User: The target is a DUF3793 domain-containing protein from Treponema: MSFDETIIHCSAPALCGIKPASLFSMNSECYDTGRRKLSEWRGVFAKSGRYLVPLRKSDAMVLFFVFDKILLDGVLGNARTESYLKEKGYPVERGSGAVLAELLHRLAFQESFPHEVGVFLGYPLGDVIAFERGEKNCKLAGLWKVYGGEKEAKRKMALYKSCTEFCAELIRSGVSVPASVQKFTGTQGK

My starting minibinder is: MLIEFDSDEEKQDFIDFAVDYYSDGKPTEEQKKKIEELKKKNYSVAEVFYKLYKIFHGLKINF

A model of the two together, with the target as the first chain:
């Protein structure tokens, strides 16, 4: 897959503002082919509150965190989520920006994987906790393992898949990543 | 391994985005001075974002 195709495949729902964030890896060779475009895209996406952050390189892979600020702030403002992240040592009292900075710091520098990342990706807190505890009998496995609200999880997963397929088709026809996102958001009446 | 900036222009673009993220583009004069000190160092993307958080929250920072 090209750089553009990888960005869309892995993060279109976040770039389109229907998912709070995406975390994914890209081959370093692929990253090198497109990193100039990433610099140009930052200004375009920032106008709609969306940010693409390459965090670290490990074993010829580049780790990315892509997020929508409005949706992420909403997730991090939930009281149950705040209590959970406070227990994990996040600076919840300093606001969502501080909490995000702590996550990105852990993703870049911490040896162990921060399993709490699932709440930042918009996964239900109950499912994140169940997975962290090693519960075995999930109801559904897709973007995440679902232990609770299966109907709502299926709806979200279908929405994300539809968004990704819409943008990916445009990429295959030669449309740029920012333009494909703009076309998707235009169909949502936004 | 941490991601380094490819150019001073990329670094400045990232700092501008992060400043807007933390402060709606309105740093104080003291914060502006600390941001200029930050720019003098060869920090990675994640380090810049984390140090800007410290700057905007008045936390102690070592450059």
């Amino acid at each position: 897959m090209s750089f553009d195709e990888t960005i869309i495949h892995c993060s279109a729902p976040a770039l389109c503002g229907i998912k709070p964030a995406s975390l994914f890896s890209m081959n370093s060779e692929c990253y090198d082919t497109g990193r100039r475009k990433l610099s140009e895209w930052r200004g375009v996406f920032a106008k709609s509150g969306r940010y693409l952050v390459p965090l670290r390189k490990s074993d010829a892979m580049v780790l990315f965190f892509v997020f929508d600020k409005i949706l992420l702030d909403g997730v991090l403002g939930n009281a149950r989520t705040e209590s959970y992240l406070k227990e994990k040592g996040y600076p919840v009292e300093r606001g969502s920006g501080a909490v995000l900075a702590e996550l990105l710091h852990r993703l870049a520098f911490q040896e162990s994987f921060p399993h709490e990342v699932g709440v930042f990706l918009g996964y239900p807190l109950g499912d994140v906790i169940a997975f962290e505890r090693g519960e075995k009998n999930c109801k559904l496995a897709g973007l995440w393992k679902v232990y609770g609200g299966e109907k709502e999880a299926k709806r979200k997963m279908a929405l994300y898949k539809s968004c990704t397929e819409f943008c990916a088709e445009l990429i295959r026809s030669g449309v740029s990543v920012p333009a494909s996102v703009q076309k998707f958001t235009g169909t949502q009446g936004k | 391994m941490l991601i380094e900036f490819d150019s001073d222009e990329e670094k400045q673009d990232f700092i501008d985005f992060a400043v807007d993220y933390y402060s709606d583009g309105k740093p104080t004069e003291e914060q502006k001075k600390k941001i200029e000190e930050l720019k003098k160092k060869n920090y990675s993307v994640a380090e810049v974002f984390y140090k800007l958080y410290k700057i905007f929250h008045g936390l102690k920072i070592n450059f």

How does it sit?

Advisor: Its opening loop runs along the target strand from P54 to K57. Its first helix lies across target Y51 and V53, and its third meets the target helix spanning R94 to F109. These structures and all outcomes come from computational prediction, with nothing measured in a lab.

User: Binder Y21, in helix 1, touches target Y51, F67, K69, G97 and L100. Is Y21H an upgrade?

Advisor: No, it's a predicted downgrade, with no reliable placement on the target. The smaller, more polar ring probably fills this largely hydrophobic site poorly.

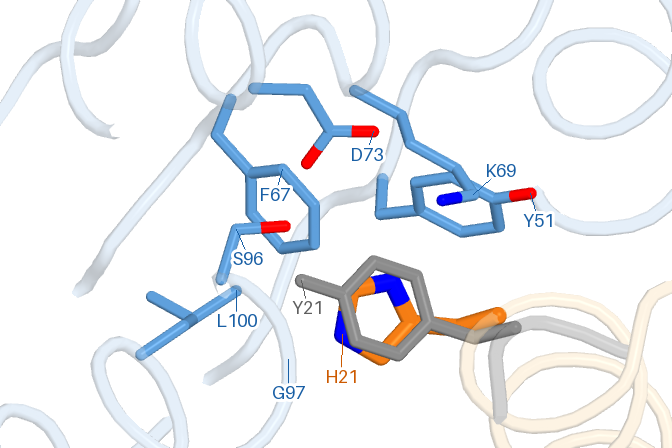
Y21H, with the old side chain gray, the new one orange and target residues, including Y51, F67 and L100, blue. Each close-up shows one of several predicted models, with close polar atoms joined by dashes; the text goes by what most predictions agree on, which may be fewer bonds.

User: Which direction does binding move with Y21Q at that same site?

Advisor: Downward, in the prediction, and the pose is uncertain. Glutamine's amide likely cannot replace the aromatic packing.

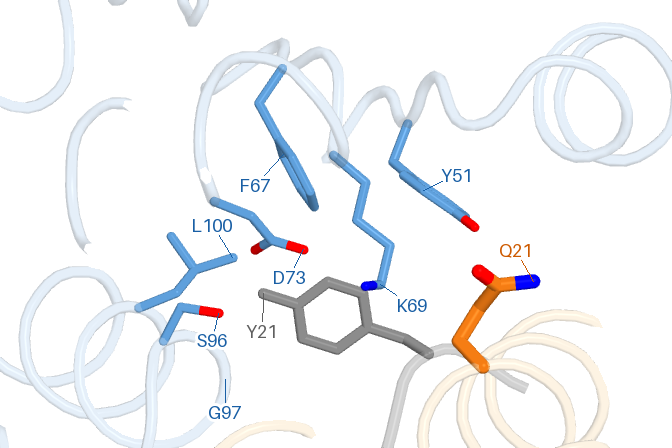
Y21Q overlaid on the earlier pose, near target Y51, F67 and K69.

User: Should Y21S, among those same neighbours, bind worse than the starting design?

Advisor: Yes, it's expected to bind worse, and no clear pose emerges. Serine presumably leaves most of tyrosine's space empty.

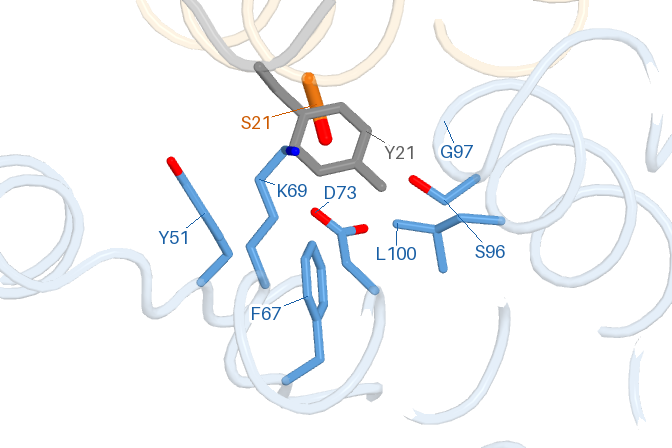
Y21S with target F67, G97 and L100.

User: Next door, binder Y22 rests on target G97. Predict the effect of Y22D on complex formation.

Advisor: It's predicted to be disfavoured, without a dependable structure. Glycine leaves room for a ring to lie against the helix, a surface that probably suits charged aspartate poorly.

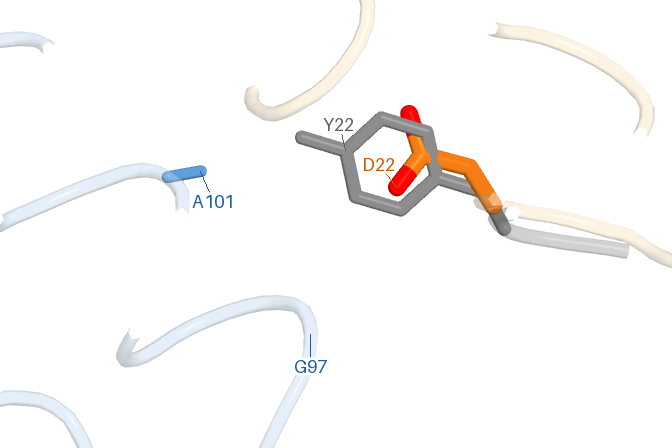
Y22D with target G97 and A101.

User: Binder V45, in helix 3, grazes target V53 and P54. Is V45W a gain-of-binding substitution?

Advisor: No, it's predicted to lose binding, and its placement is unresolved. Tryptophan may be too bulky for the gap beside the strand.

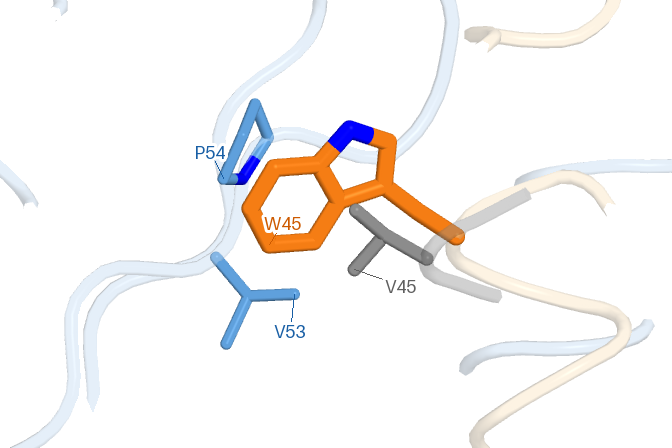
V45W with target V53 and P54.

User: Binder E47, also in helix 3, contacts target F109. True or false: E47M binds less tightly.

Advisor: True, as modelled, with no trustworthy pose. Methionine ordinarily suits an aromatic neighbour, so that contact doesn't explain the loss.

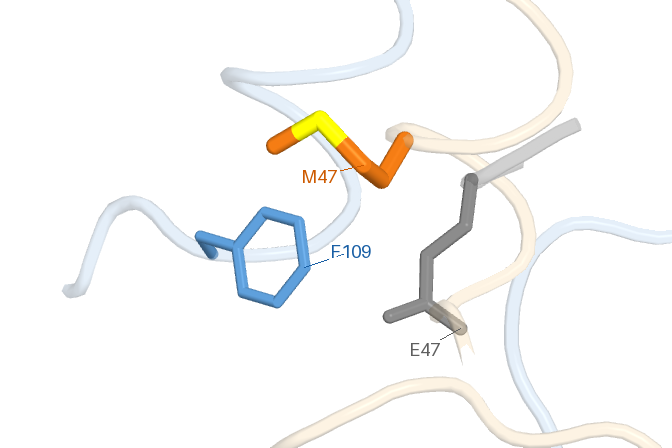
E47M with target F109.

User: Binder H57, late in helix 3, leans on target R94. Is H57T an upgrade?

Advisor: No, it's a computed downgrade, and the docking is uncertain. Short, branched threonine may not reach the arginine, and it tends to suit helices poorly.

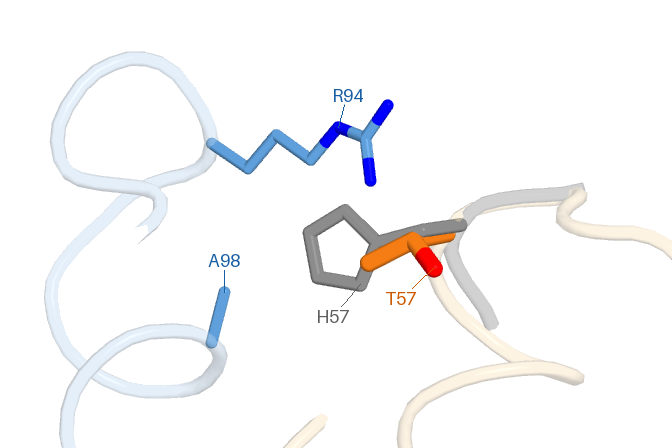
H57T with target R94 and A98.

User: Binder D6, in the opening loop, touches target R35 and forms a salt bridge with it. Which direction does binding move with D6E?

Advisor: Upward, by prediction, so D6E is carried forward. Glutamate keeps both interactions, though it approaches the like-charged target D32. Its extra methylene may let the bridge form with less strain.

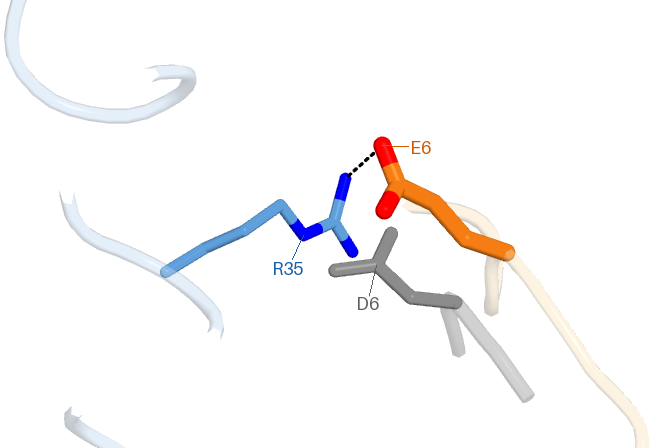
D6E with target R35.

User: Binder M1 makes a backbone-to-backbone hydrogen bond with target K57. Should M1Y bind worse than the best design so far?

Advisor: Yes, predicted binding is far worse, with no convincing pose. Tyrosine could make the same backbone bond, so that contact leaves the drop unexplained.

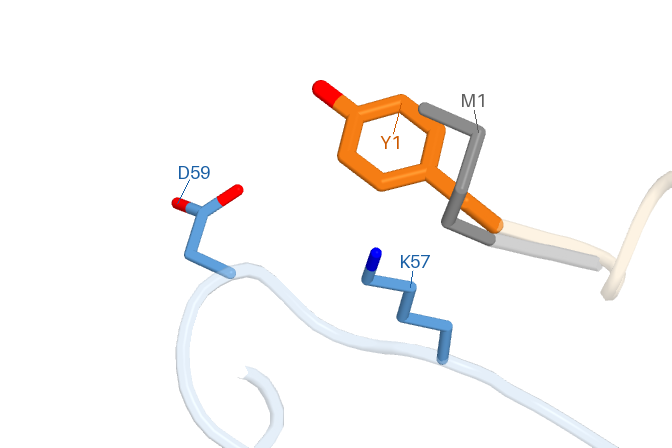
M1Y with target K57 and D59.

User: Binder Y50, in helix 3, lies against target A101 and H105. Predict how Y50M affects complex formation.

Advisor: It's predicted to be strongly disfavoured, and the binder cannot be placed reliably. Hydrophobicity alone seems insufficient; this surface may need a flat ring.

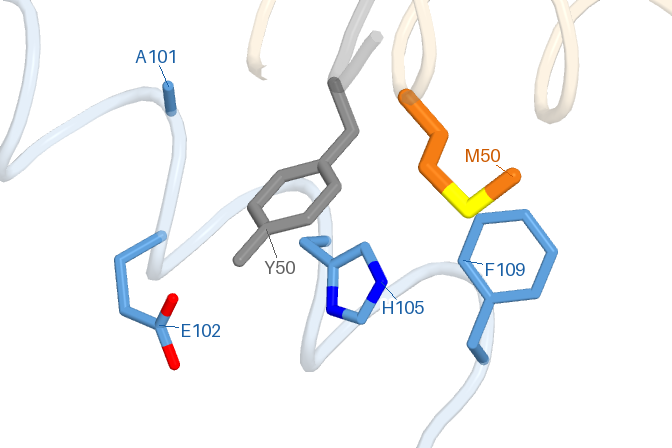
Y50M with target A101, H105 and F109.

User: Should Y50R, facing the same patch, count as gaining binding?

Advisor: No, it loses heavily in the prediction, leaving the pose uncertain. Although target E102 is nearby, any charge attraction apparently cannot repay the lost ring.

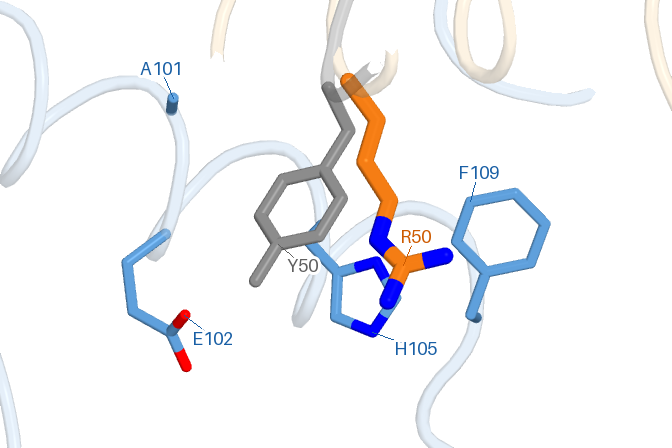
Y50R with target A101, E102 and H105.

User: True or false: Y50E, with the opposite charge there, binds less tightly than the best design so far.

Advisor: True, computed binding is much weaker, again without a settled pose. Neutral, positive and negative replacements all lose, suggesting that tyrosine's shape matters.

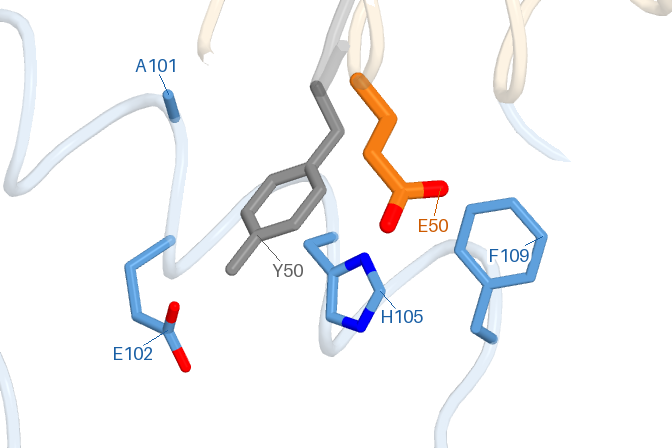
Y50E with target A101, E102 and H105.

User: Binder E10, in helix 1, also forms a salt bridge with target R35. Is E10Y an upgrade?

Advisor: No, it's a predicted downgrade. Tyrosine touches target S39, but the bridge is gone. Binder E4 also loses a backbone hydrogen bond to target R35, and binder L59 leaves target R94, while binder F17 gains target F67. The new packing probably cannot offset the losses.

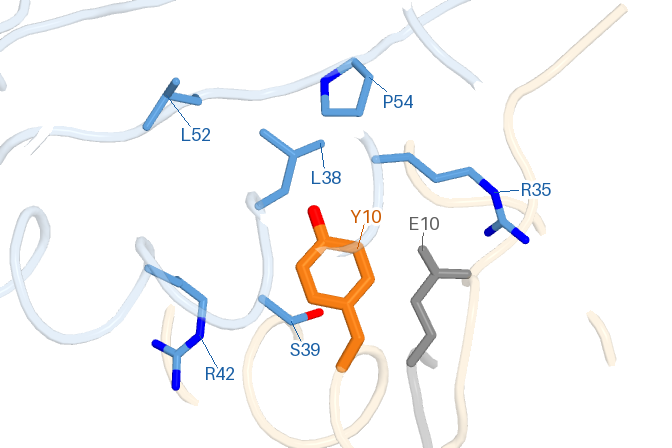
E10Y with target R35, S39 and R42.

User: Which direction does binding move when E10K replaces that bridging glutamate?

Advisor: Sharply downward, as modelled, with no dependable placement. Lysine likely turns attraction to target R35 into repulsion, which would explain a larger loss than with neutral tyrosine.

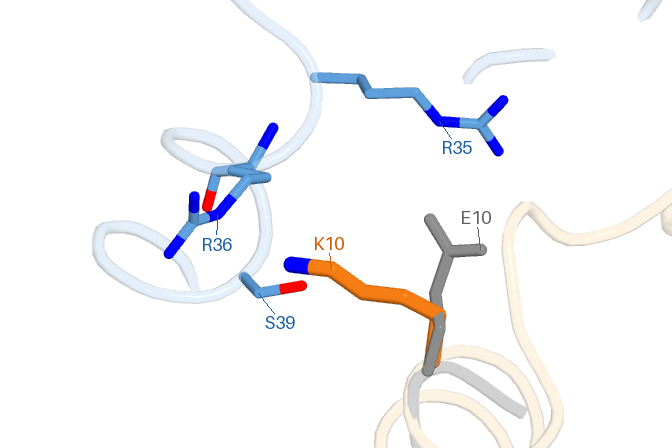
E10K overlaid on the earlier pose, near target R35, R36 and S39.

User: This round repeats Y21Q, now alongside D6E, replacing the ring that touches target Y51, F67, K69, G97 and L100. Should it bind worse?

Advisor: Yes, it's expected to bind far worse, and its pose is unresolved. The longer acid in the loop apparently cannot compensate for losing this aromatic anchor.

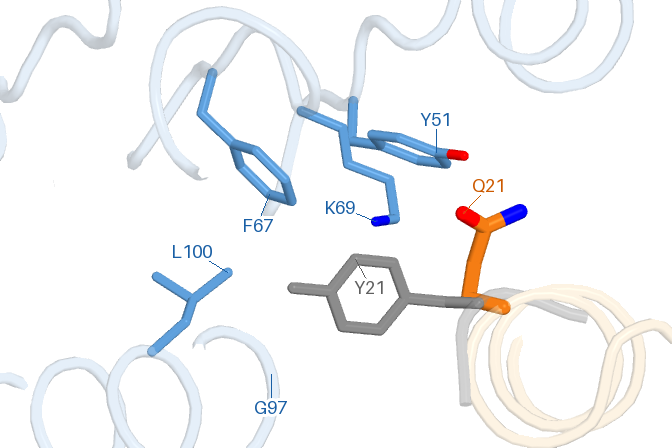
Y21Q overlaid on the earlier pose, near target Y51, F67 and L100.

User: Binder H57 still contacts only target R94. Predict the effect of H57Y on complex formation.

Advisor: It's predicted to be strongly favoured, so H57Y joins D6E. Tyrosine keeps target R94 and adds G97 and A98, probably because its larger ring covers the surface these small residues leave open. Elsewhere, binder F17 gains target L52, and binder D20 hydrogen-bonds to target Y51.

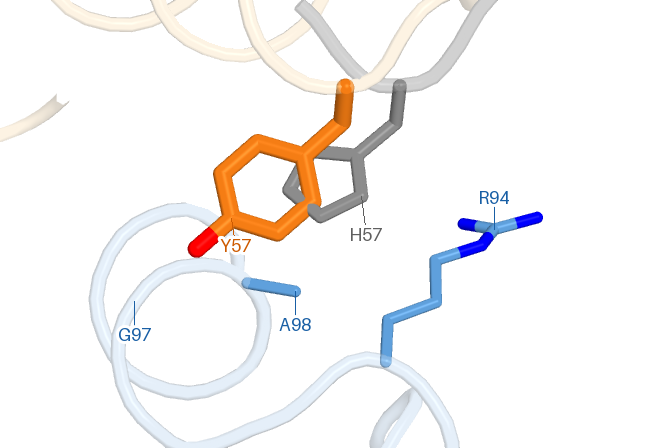
H57Y with target R94, G97 and A98.

User: Binder E6 lies against target R35 and pairs with its charge. Is E6Y a gain-of-binding substitution?

Advisor: No, it's predicted to lose binding. Tyrosine still touches target R35, but without a salt bridge. Binder I3 gains target V62, while binder M1, F17 and D20 lose, respectively, packing with target K57, contact with L52 and the hydrogen bond to Y51. Negative charge seems to matter here beyond simple contact.

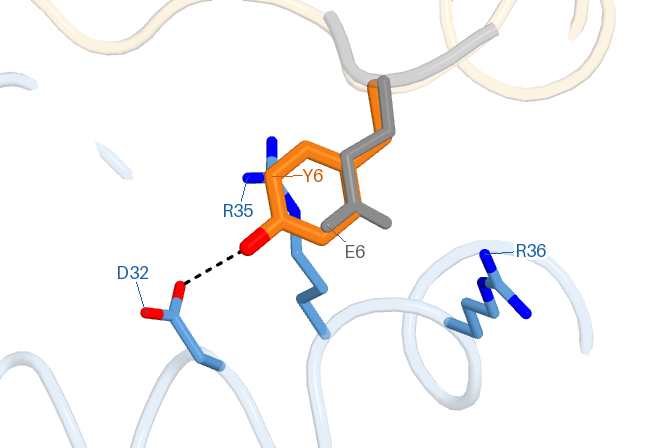
E6Y with target D32, R35 and R36.

User: Binder F17, in helix 1, touches target R42, Y51 and L52. True or false: F17M binds less tightly than the best design so far.

Advisor: False; it's predicted to bind more tightly, and F17M is kept. Methionine retains target R42 and Y51 but loses L52. The contacts don't explain the gain, though a flexible chain might fit more comfortably.

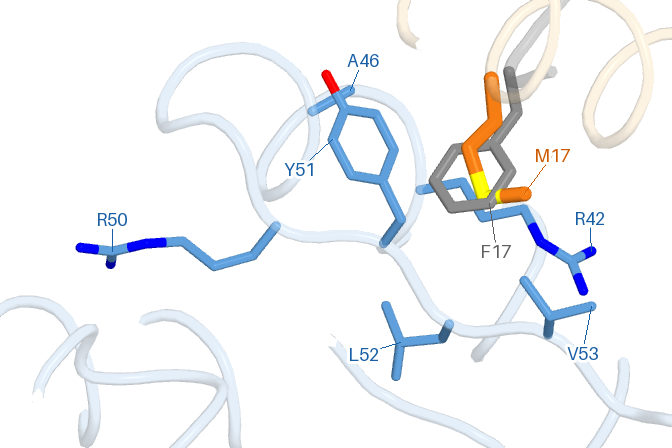
F17M with target R42, Y51 and L52.

User: Which design is best overall?

Advisor: The one combining D6E, F17M and H57Y, which has a confidently modelled interface and is predicted to bind far better than the start: MLIEFESDEEKQDFIDMAVDYYSDGKPTEEQKKKIEELKKKNYSVAEVFYKLYKIFYGLKINF

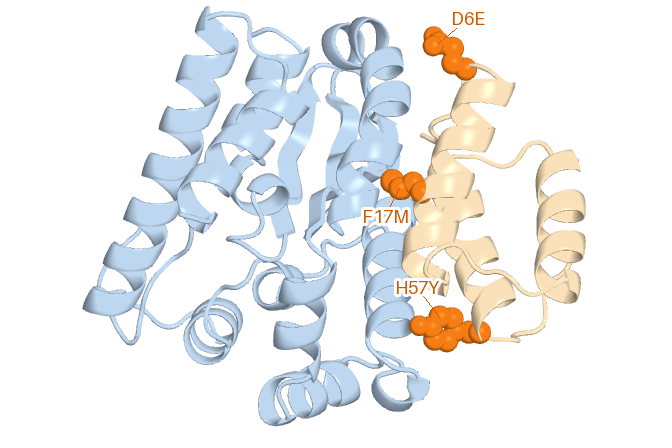
The whole final complex, with the target pale blue, the binder pale orange and the side chains changed by D6E, F17M and H57Y as orange spheres.

User: What does this target want from a binder?

Advisor: The predictions favor tyrosines along the target helix running from R94 to F109. Binder Y21 sits between that helix and the strands, Y22 rests by target G97, Y50 covers target A101 and H105, and Y57 spans target R94, G97 and A98. They also favor glutamates at binder positions 6 and 10, both pairing with target R35, and methionine over phenylalanine at 17. Binder I3, F14, F49 and Y53 add packing, though no substitution tests them.

They argue against trading those tyrosines for nonaromatic residues or histidine, removing either negative charge near target R35 and especially putting lysine at binder position 10. They also favor keeping binder M1 over tyrosine, E47 over methionine and small V45 over bulky tryptophan.